The target is a NIPSNAP domain-containing protein from Pseudomonadota.

Target sequence: MTLDHRWLHGAAFAALVLVTTLANATAATPAPEVAEHDDGTRSASIQQLRIYRVHPGNEQAFHDRFRDHALRIMARHGFDVLATWETESEGLTEFAYLLEWPDTETMQARWADFMADEEWAAIKRETGQRHGRFVDGIEDRTLRPTPYSPRSRFLPAD

Starting minibinder sequence: DFDEAAFEKAMENMSPKQREKLEKAMEKYKRQQAENGGSPDRKSYEFGPDDDDEDLFDYIMLFFQ

This is the structural model for those sequences.
């Protein structure tokens, strides 16, 4: 009987581990620079409600282009589309969609990127040649969510 | 209110061709707002037969608070 573990119980063993400290001068990480304060018109996330009045006769073509092209190109440019709707107002089809942005500057920059997208420009040109005008009017609203809204987002956060 | 400073800054980062298109669209937008008794603060636009790119007006509207 040579290797049971009874004789190990009373040994307090101090293992000396030599720690070699490399003197790395960590350059102080600069504190994150606070960008110049945007003038306080937005304090948190903002939402953008967009409403298009669809040209009569082009309802299906409008939906096909938005579903099959605009959504994925918007996603490529970092658009966060929360929801889309269709309604009728005064006999005319309206299409509404809701976007969310961290701030106004980001919204303006991503919209500029989307407007400059060459694939989107080509799709608009091709569909415009085929169907004519898709939109007769536009409305845009910048919204701030209220703290009592039952939902501040429509999709789960990742 | 129209954020003119932000709009001018945004145009500085664009090609001269894009800036010219936006400036022309802004003149149309302002004219329509004046004709309809509105102001630059209203964020809507009705397309006429000669308007060729709705994205320009979408962009301009982003600068109204």
């Amino acid at each position: 009987m040579t290797l049971d573990h009874r004789w190990l119980h009373g040994a307090a063993f101090a293992a000396l581990v030599l720690v070699t400290t490399l003197a790395n001068a960590t350059a102080a990480t600069p504190a994150p620079e606070v960008a110049e304060h945007d003038d306080g018109t937005r304090s948190a996330s903002i939402q953008q409600l967009r409403i298009y009045r669809v040209h009569p006769g082009n309802e299906q073509a409008f939906h096909d282009r938005f579903r099959d092209h605009a959504l994925r190109i918007m996603a490529r440019h970092g658009f966060d589309v929360l929801a889309t709707w269709e309604t009728e107002s005064e006999g005319l089809t309206e299409f509404a969609y809701l976007l969310e942005w961290p701030d106004t500057e980001t919204m303006q920059a991503r919209w500029a990127d989307f407007m400059a997208d060459e694939e989107w420009a080509a799709i608009k040109r091709e569909t415009g040649q085929r169907h004519g005008r898709f939109v007769d009017g536009i409305e845009d609203r910048t919204l701030r969510p209220t703290p009592y809204s039952p939902r501040s987002r429509f999709l789960p956060a990742d | 209110d129209f954020d003119e400073a932000a709009f001018e800054k945004a145009m500085e980062n664009m090609s001269p061709k894009q800036r010219e298109k936006l400036e022309k669209a802004m003149e149309k937008y302002k004219r329509q707002q004046a004709e309809n008794g509105g102001s630059p603060d209203r964020k809507s636009y009705e397309f006429g037969p000669d308007d060729d790119d709705e994205d320009l007006f979408d962009y301009i509207m982003l600068f109204f608070q």

All structures and binding outcomes here are computed predictions, not measurements.

Is predicted binding preserved, improved, or reduced following S44R/D58A? On the binder's strand, S44 rests against target E139. In its third helix, D58 forms a salt bridge with target R50 and a hydrogen bond with target Y52.

Result: Improved, and this variant becomes the incumbent, the design on which further replacements are made. R44 adds a salt bridge to target E139, while A58 holds target R50 through its backbone. Either the new charge pair or the smaller side chain at 58 could be responsible.

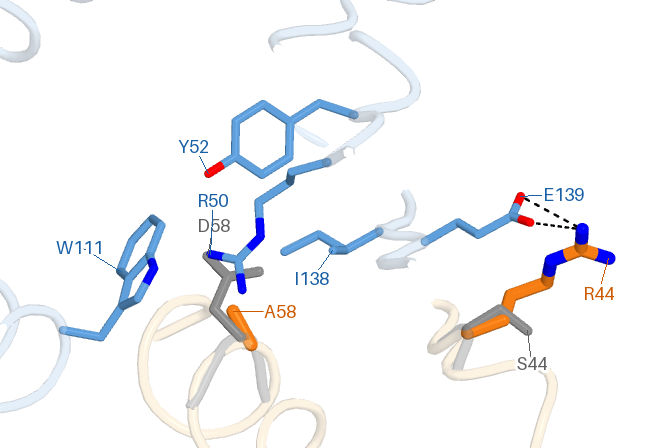
S44R/D58A, with old side chains gray, new ones orange, and target R50, Y52, W111, I138 and E139 blue. In every panel, a dashed line is a polar contact in that particular model; the description keeps to bonds found in a majority of the models.

Does L56V/Y59F sacrifice predicted binding strength? Both sit in the third helix, where L56 grazes target M115 and Y59 lies against target W111, A112 and M115.

Result: No, strength is roughly preserved, and the incumbent stays. Both new residues keep the same partners, suggesting that this nonpolar patch has little need of the tyrosine hydroxyl.

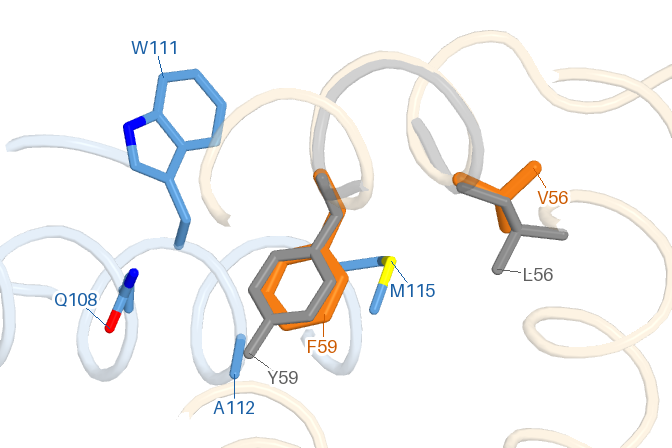
L56V/Y59F with target Q108, W111, A112 and M115.

Might the E46G/F47Q variant be expected to bind more poorly? Strand residue E46 pairs with target R53. Loop residue F47 covers target V135 through I138 and shares a backbone hydrogen bond with target D136.

Result: Yes, poorer binding is expected. Both positions keep only glancing contacts, the binder shifts, and its K43 loses target D140. A flexible glycine beside a polar glutamine probably loosens the pairing with the target's strand.

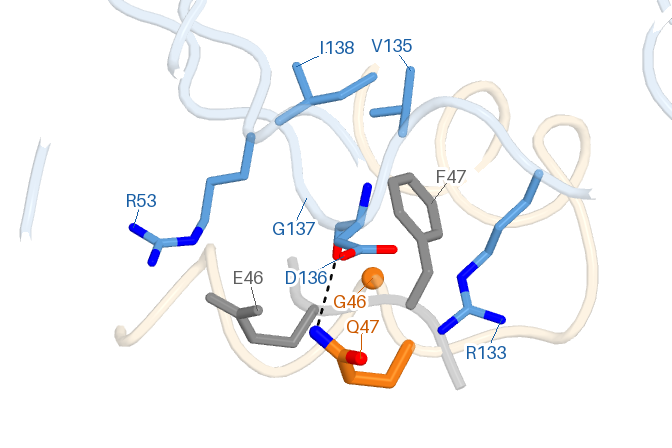
E46G/F47Q with target R53, R133 and V135 through I138.

Is modelled binding preserved, improved, or reduced following Y59F/M61E? Binder Y59 meets the patch around target W111, and M61, on the same helix, leans on target I138 and D140.

Result: Reduced. F59 keeps its partners, but E61 makes no lasting contact and the binder shifts. Since Y59F is tolerated alongside L56V, the likelier cause is M61E, which puts a negative charge beside an isoleucine and an aspartate.

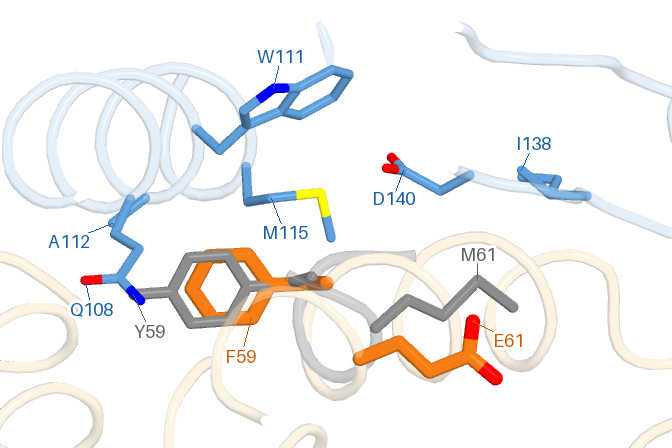
Y59F/M61E with target W111, M115, I138 and D140.

Does E46V/G48E sacrifice computed binding strength? Binder E46 has a salt bridge to target R53, and loop residue G48 brushes target R133.

Result: No, strength is about the same, and the incumbent is kept. V46 only skims target D136 and G137, while the E48 backbone hydrogen-bonds to target R133. The salt bridge appears dispensable, unless G48E compensates for it.

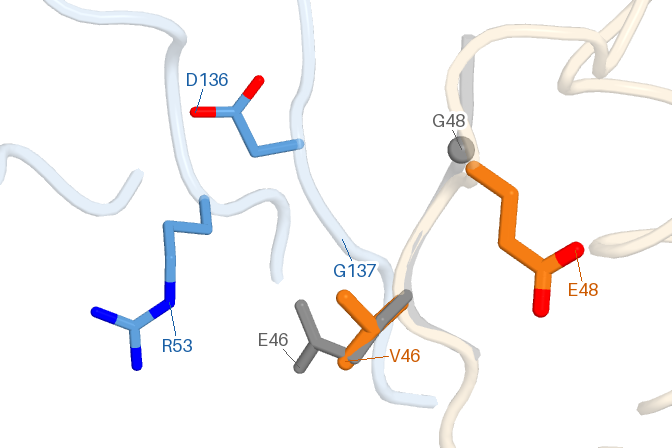
E46V/G48E with target R53, D136 and G137.

Might Y45W/L62W be expected to bind more poorly? Strand residue Y45 pairs backbone to backbone with target I138. In the third helix, L62 nestles against target M107, Q108 and W111.

Result: Yes, far poorer binding is expected. W45 retains the backbone bond, but W62 loses target M107 and the binder moves. Tryptophan may be too bulky for the leucine's site.

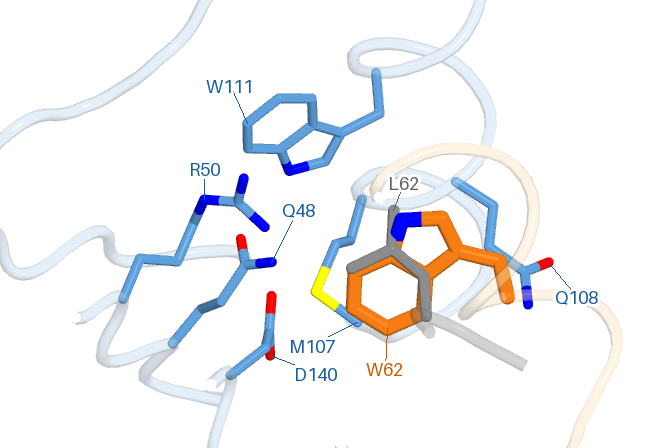
L62W with target Q48, R50, M107, Q108 and W111.

Is predicted binding preserved, improved, or reduced following R44P/M61T? Binder R44 pairs with target E139, and M61 contacts target I138 and D140.

Result: Reduced. Both new residues hardly reach the target, and binder K43 loses its backbone bond to target D140. Proline likely distorts the strand, while threonine may be too short to stand in for methionine.

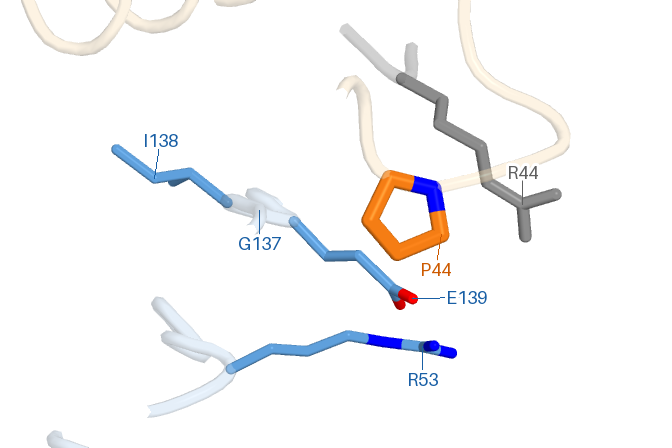
R44P, with the old binder overlaid on the new pose, beside target R53, G137, I138 and E139.

Does R42K/D55G sacrifice predicted binding strength? Loop residue R42 pairs with target E139. In the third helix, D55 touches target M115, hydrogen-bonds to target W120 and forms a salt bridge with target K124.

Result: Yes, strength is sacrificed. Both salt bridges and the hydrogen bond give way to faint contacts. Removing the well-connected aspartate plausibly matters most, and glycine may also weaken the helix.

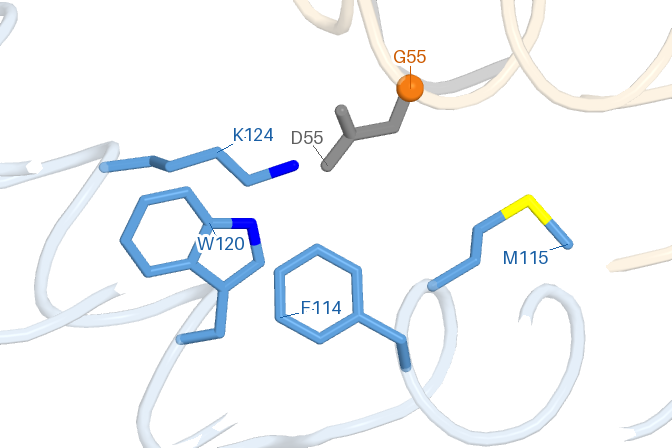
D55G with target F114, M115, W120 and K124.

Might F47W/D53Y be expected to bind more poorly? Binder F47 lies along target V135 through I138, and loop residue D53 pairs with target K124.

Result: Yes, much poorer binding is expected. The binder shifts, with W47 keeping the same partners and Y53 finding no stable one. The lost charge pair is a plausible cause, though the larger ring at 47 could contribute.

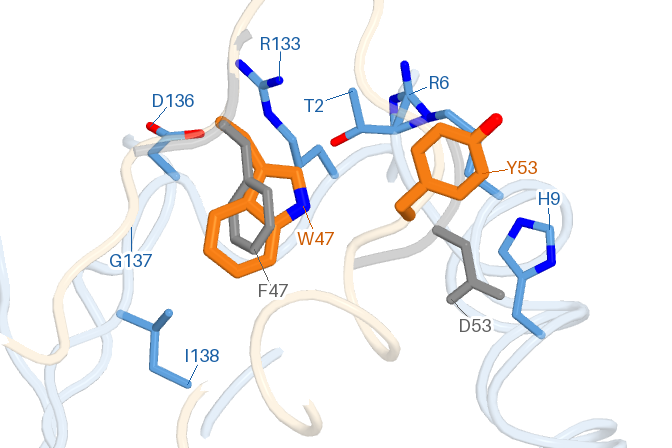
F47W/D53Y, with the old binder overlaid on the new pose, beside target T2, R6, H9, R133 and D136 through I138.

Is computed binding preserved, improved, or reduced following E54D/A58V? In the third helix, E54 touches target V135, and the A58 backbone bonds to target R50.

Result: Reduced. D54 still meets target V135, and V58 now presses against target R50 and W111. Crowding by the branched valine is possible, but the contacts do not clearly explain the decline.

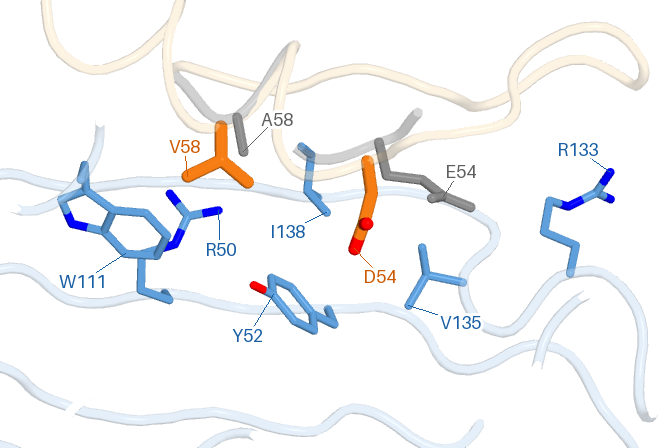
E54D/A58V with target R50, Y52, W111 and V135.

Does Y59L/F63H sacrifice modelled binding strength? Binder Y59 spans target W111, A112 and M115, while F63, a helical turn later, rests on target Q108.

Result: Yes, a great deal. L59 retains only target M115, H63 has no persistent contact, and the binder docks differently. This helix face seems to need its large, mostly nonpolar rings to stay seated.

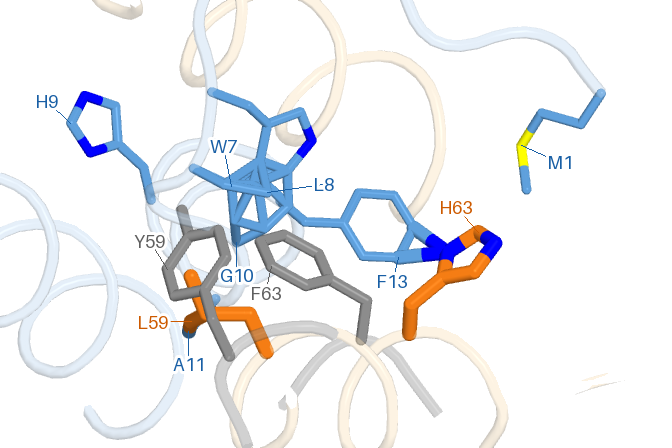
Y59L/F63H, with the old binder overlaid on the new pose, beside target M1, W7 through A11, and F13.

Might E54K/L62H be expected to bind more poorly? Binder E54 contacts target V135, and L62 sits among target M107, Q108 and W111.

Result: Yes, it should bind far more poorly. K54 still touches target V135, while H62 trades target Q108 for hydrogen bonds to target Q48 and R50. These may not repay the burial of a polar ring, and lysine may be unwelcome near target R65.

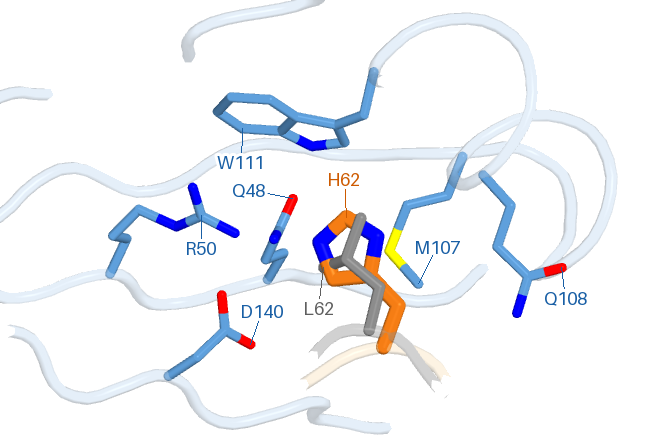
L62H with target Q48, R50, M107, Q108 and W111.

Is predicted binding preserved, improved, or reduced following E46S/F63M? Binder E46 pairs with target R53, and F63 lies against target Q108.

Result: Greatly reduced. S46 hydrogen-bonds to target R53 and M63 still meets target Q108, but binder K43 and R44 lose their salt bridges. Because position 46 can tolerate valine, suspicion leans toward the missing ring at 63, though the contacts hardly explain so large a drop.

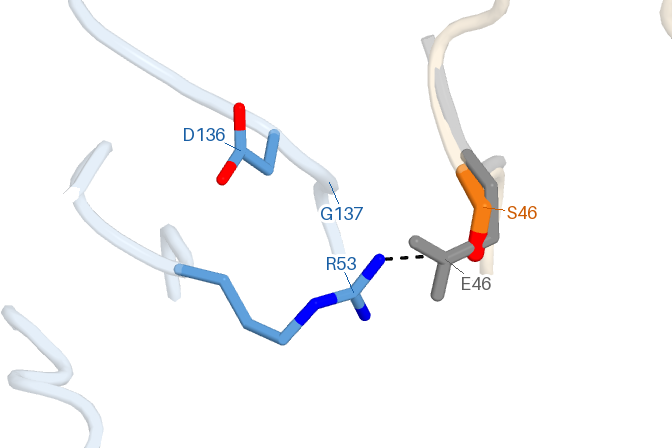
E46S with target R53, D136 and G137.

Does K43R/A58R sacrifice computed binding strength? Just before the binder's strand, K43 holds target D140 by a backbone bond and a salt bridge. The A58 backbone bonds to target R50.

Result: Yes, heavily. R43 keeps the backbone bond but not the salt bridge. R58 reaches target Y52, Y97, W111 and I138, yet brings its positive charge up against target R50. Repulsion and crowding probably outweigh the added contacts.

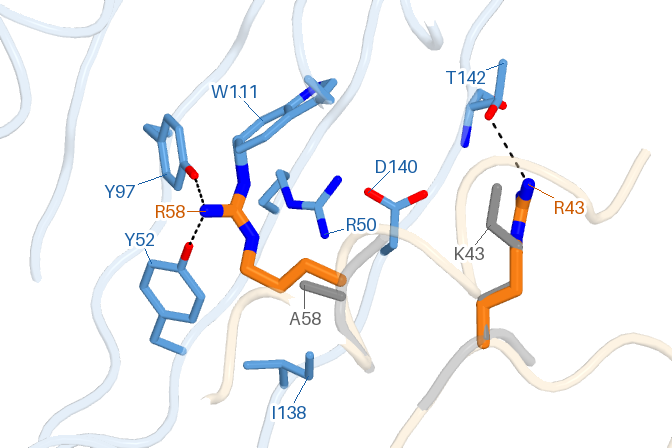
K43R/A58R with target R50, Y52, Y97, W111, I138, D140 and T142.

Might L62M/F63A be expected to bind more poorly? Binder L62 contacts target M107, Q108 and W111, and F63 also touches that glutamine.

Result: Yes, far poorer binding is expected. M62 keeps the leucine's neighbours without its backbone bond, A63 falls out of contact, and binder Y59 loses target W111. The original pair may help to seat the whole helix.

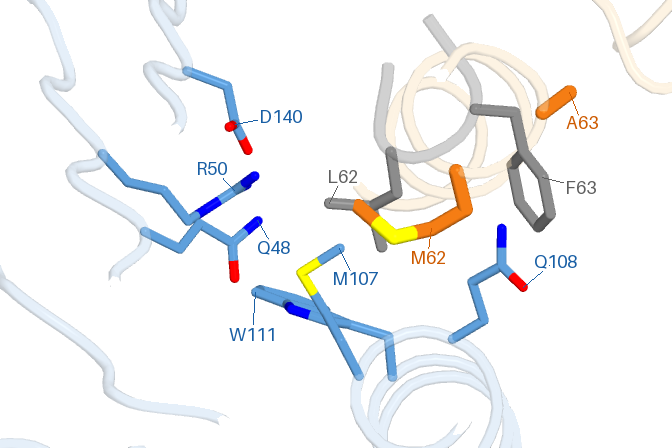
L62M/F63A with target R50, M107, Q108 and W111.

Is modelled binding preserved, improved, or reduced following N13K/F47M? N13, in the first helix, has no regular target partner. Binder F47 covers target V135 through I138.

Result: Improved, and this variant becomes the incumbent. K13 also lacks a partner. M47 keeps target V135 and D136, including the backbone bond, while binder E54 gains contact with target I138. A flexible nonpolar side chain may let the loop and helix settle better, though N13K could contribute.

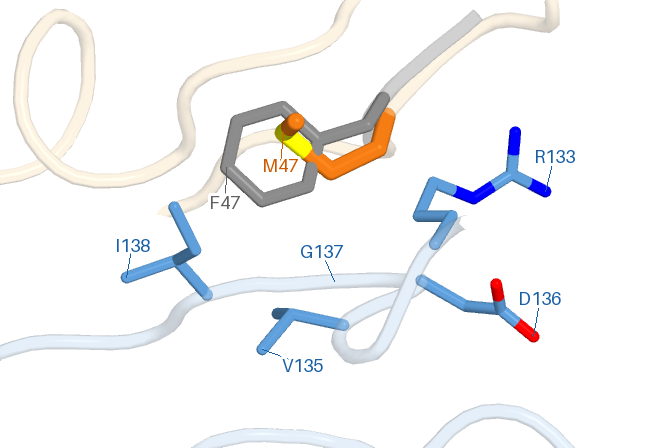
F47M with target R133 and V135 through I138.

Does R44K/M61Q sacrifice predicted binding strength? In this incumbent, R44 only grazes target I138 and E139, while M61 rests on target I138 and D140.

Result: Yes, by a wide margin. K44 has no dependable contact, and Q61 merely skims the methionine's partners. As with glutamate and threonine, a polar residue at 61 seems a poor match for the target's isoleucine.

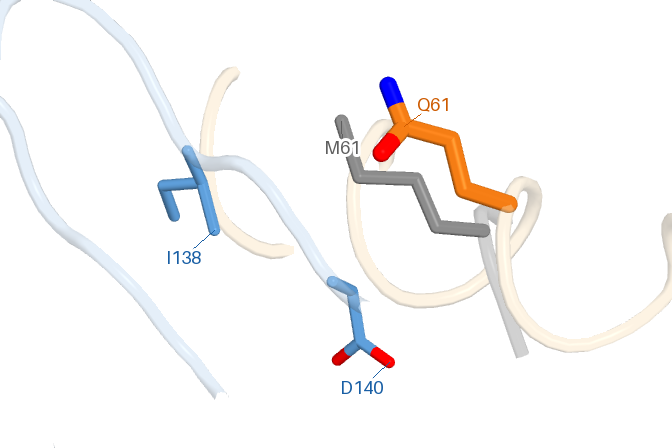
M61Q with target I138 and D140.

Might K43D/E54Q be expected to bind more poorly? Binder K43 hydrogen-bonds to target D140 and T142. E54 now pairs with target R65 and touches target V135 and I138.

Result: Yes, it should bind much more poorly. D43 turns to target R53, Q54 loses the salt bridge, and the shifted binder gives up its backbone bonds to target D136 and I138. Repulsion between binder D43 and target D140 may push the strand out of place.

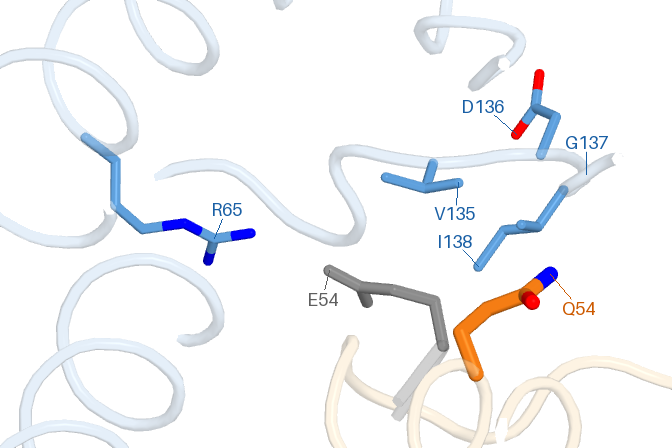
E54Q with target R65 and V135 through I138.

Is predicted binding preserved, improved, or reduced following P49E/F63N? Loop residue P49 brushes target R133, and F63 leans on target Q108.

Result: Greatly reduced. E49 remains marginal, N63 exchanges packing for a hydrogen bond to target Q108, and binder A58 loses its bond to target R50. A small polar group appears to be no substitute for the phenyl ring.

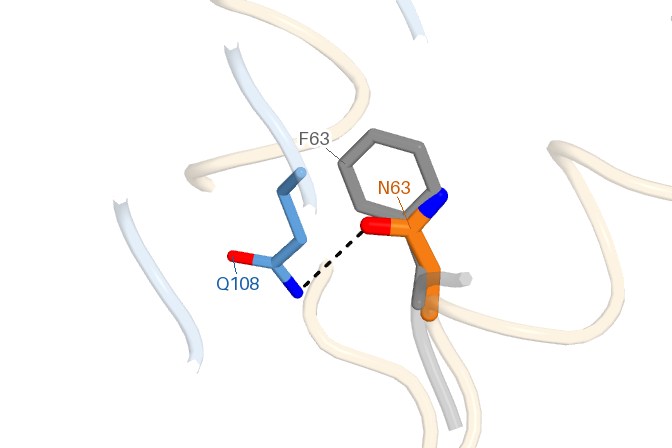
F63N, with the old binder overlaid on the new pose, beside target Q108.

The best design overall carries N13K/S44R/F47M/D58A. Its interface is modelled with confidence, and it is predicted to bind far better than the starting design.

Final sequence: DFDEAAFEKAMEKMSPKQREKLEKAMEKYKRQQAENGGSPDRKRYEMGPDDDDEDLFAYIMLFFQ

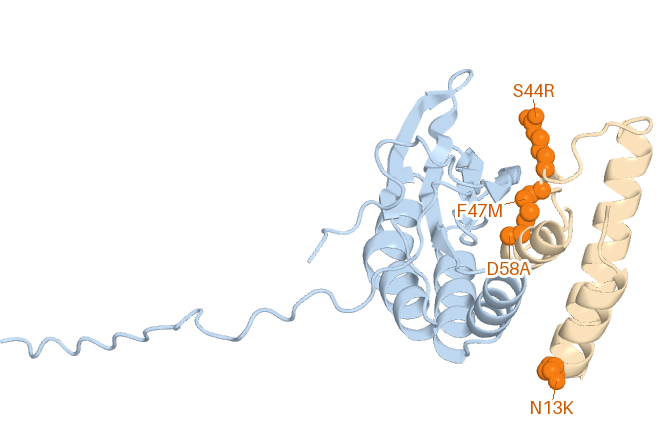
The final complex, with the target pale blue, the binder pale orange, and side chains that differ from the start as orange spheres.

The predictions favor a binder that pairs the backbone of positions 43, 45 and 47 with target D140, I138 and D136, and lays a helix across target M107 through M115. Since replacements come in pairs, individual preferences are inferences. Along the strand and its loops, they point to lysine at 43, arginine at 44 and methionine at 47, with some freedom at 46 and 48. On the helix, they point to a small alanine at 58, tyrosine or phenylalanine at 59, methionine at 61, leucine at 62 and phenylalanine at 63. Acidic residues at binder positions 53 to 55 complement target K124 and R65.

The predictions disfavor proline or glycine in the strand, negative charge at 43, loss of the acidic cluster, and bulk or positive charge at 58 beside target R50. They also argue against tryptophan at 47 or 62, and against polar side chains at 61 to 63, even where these add hydrogen bonds.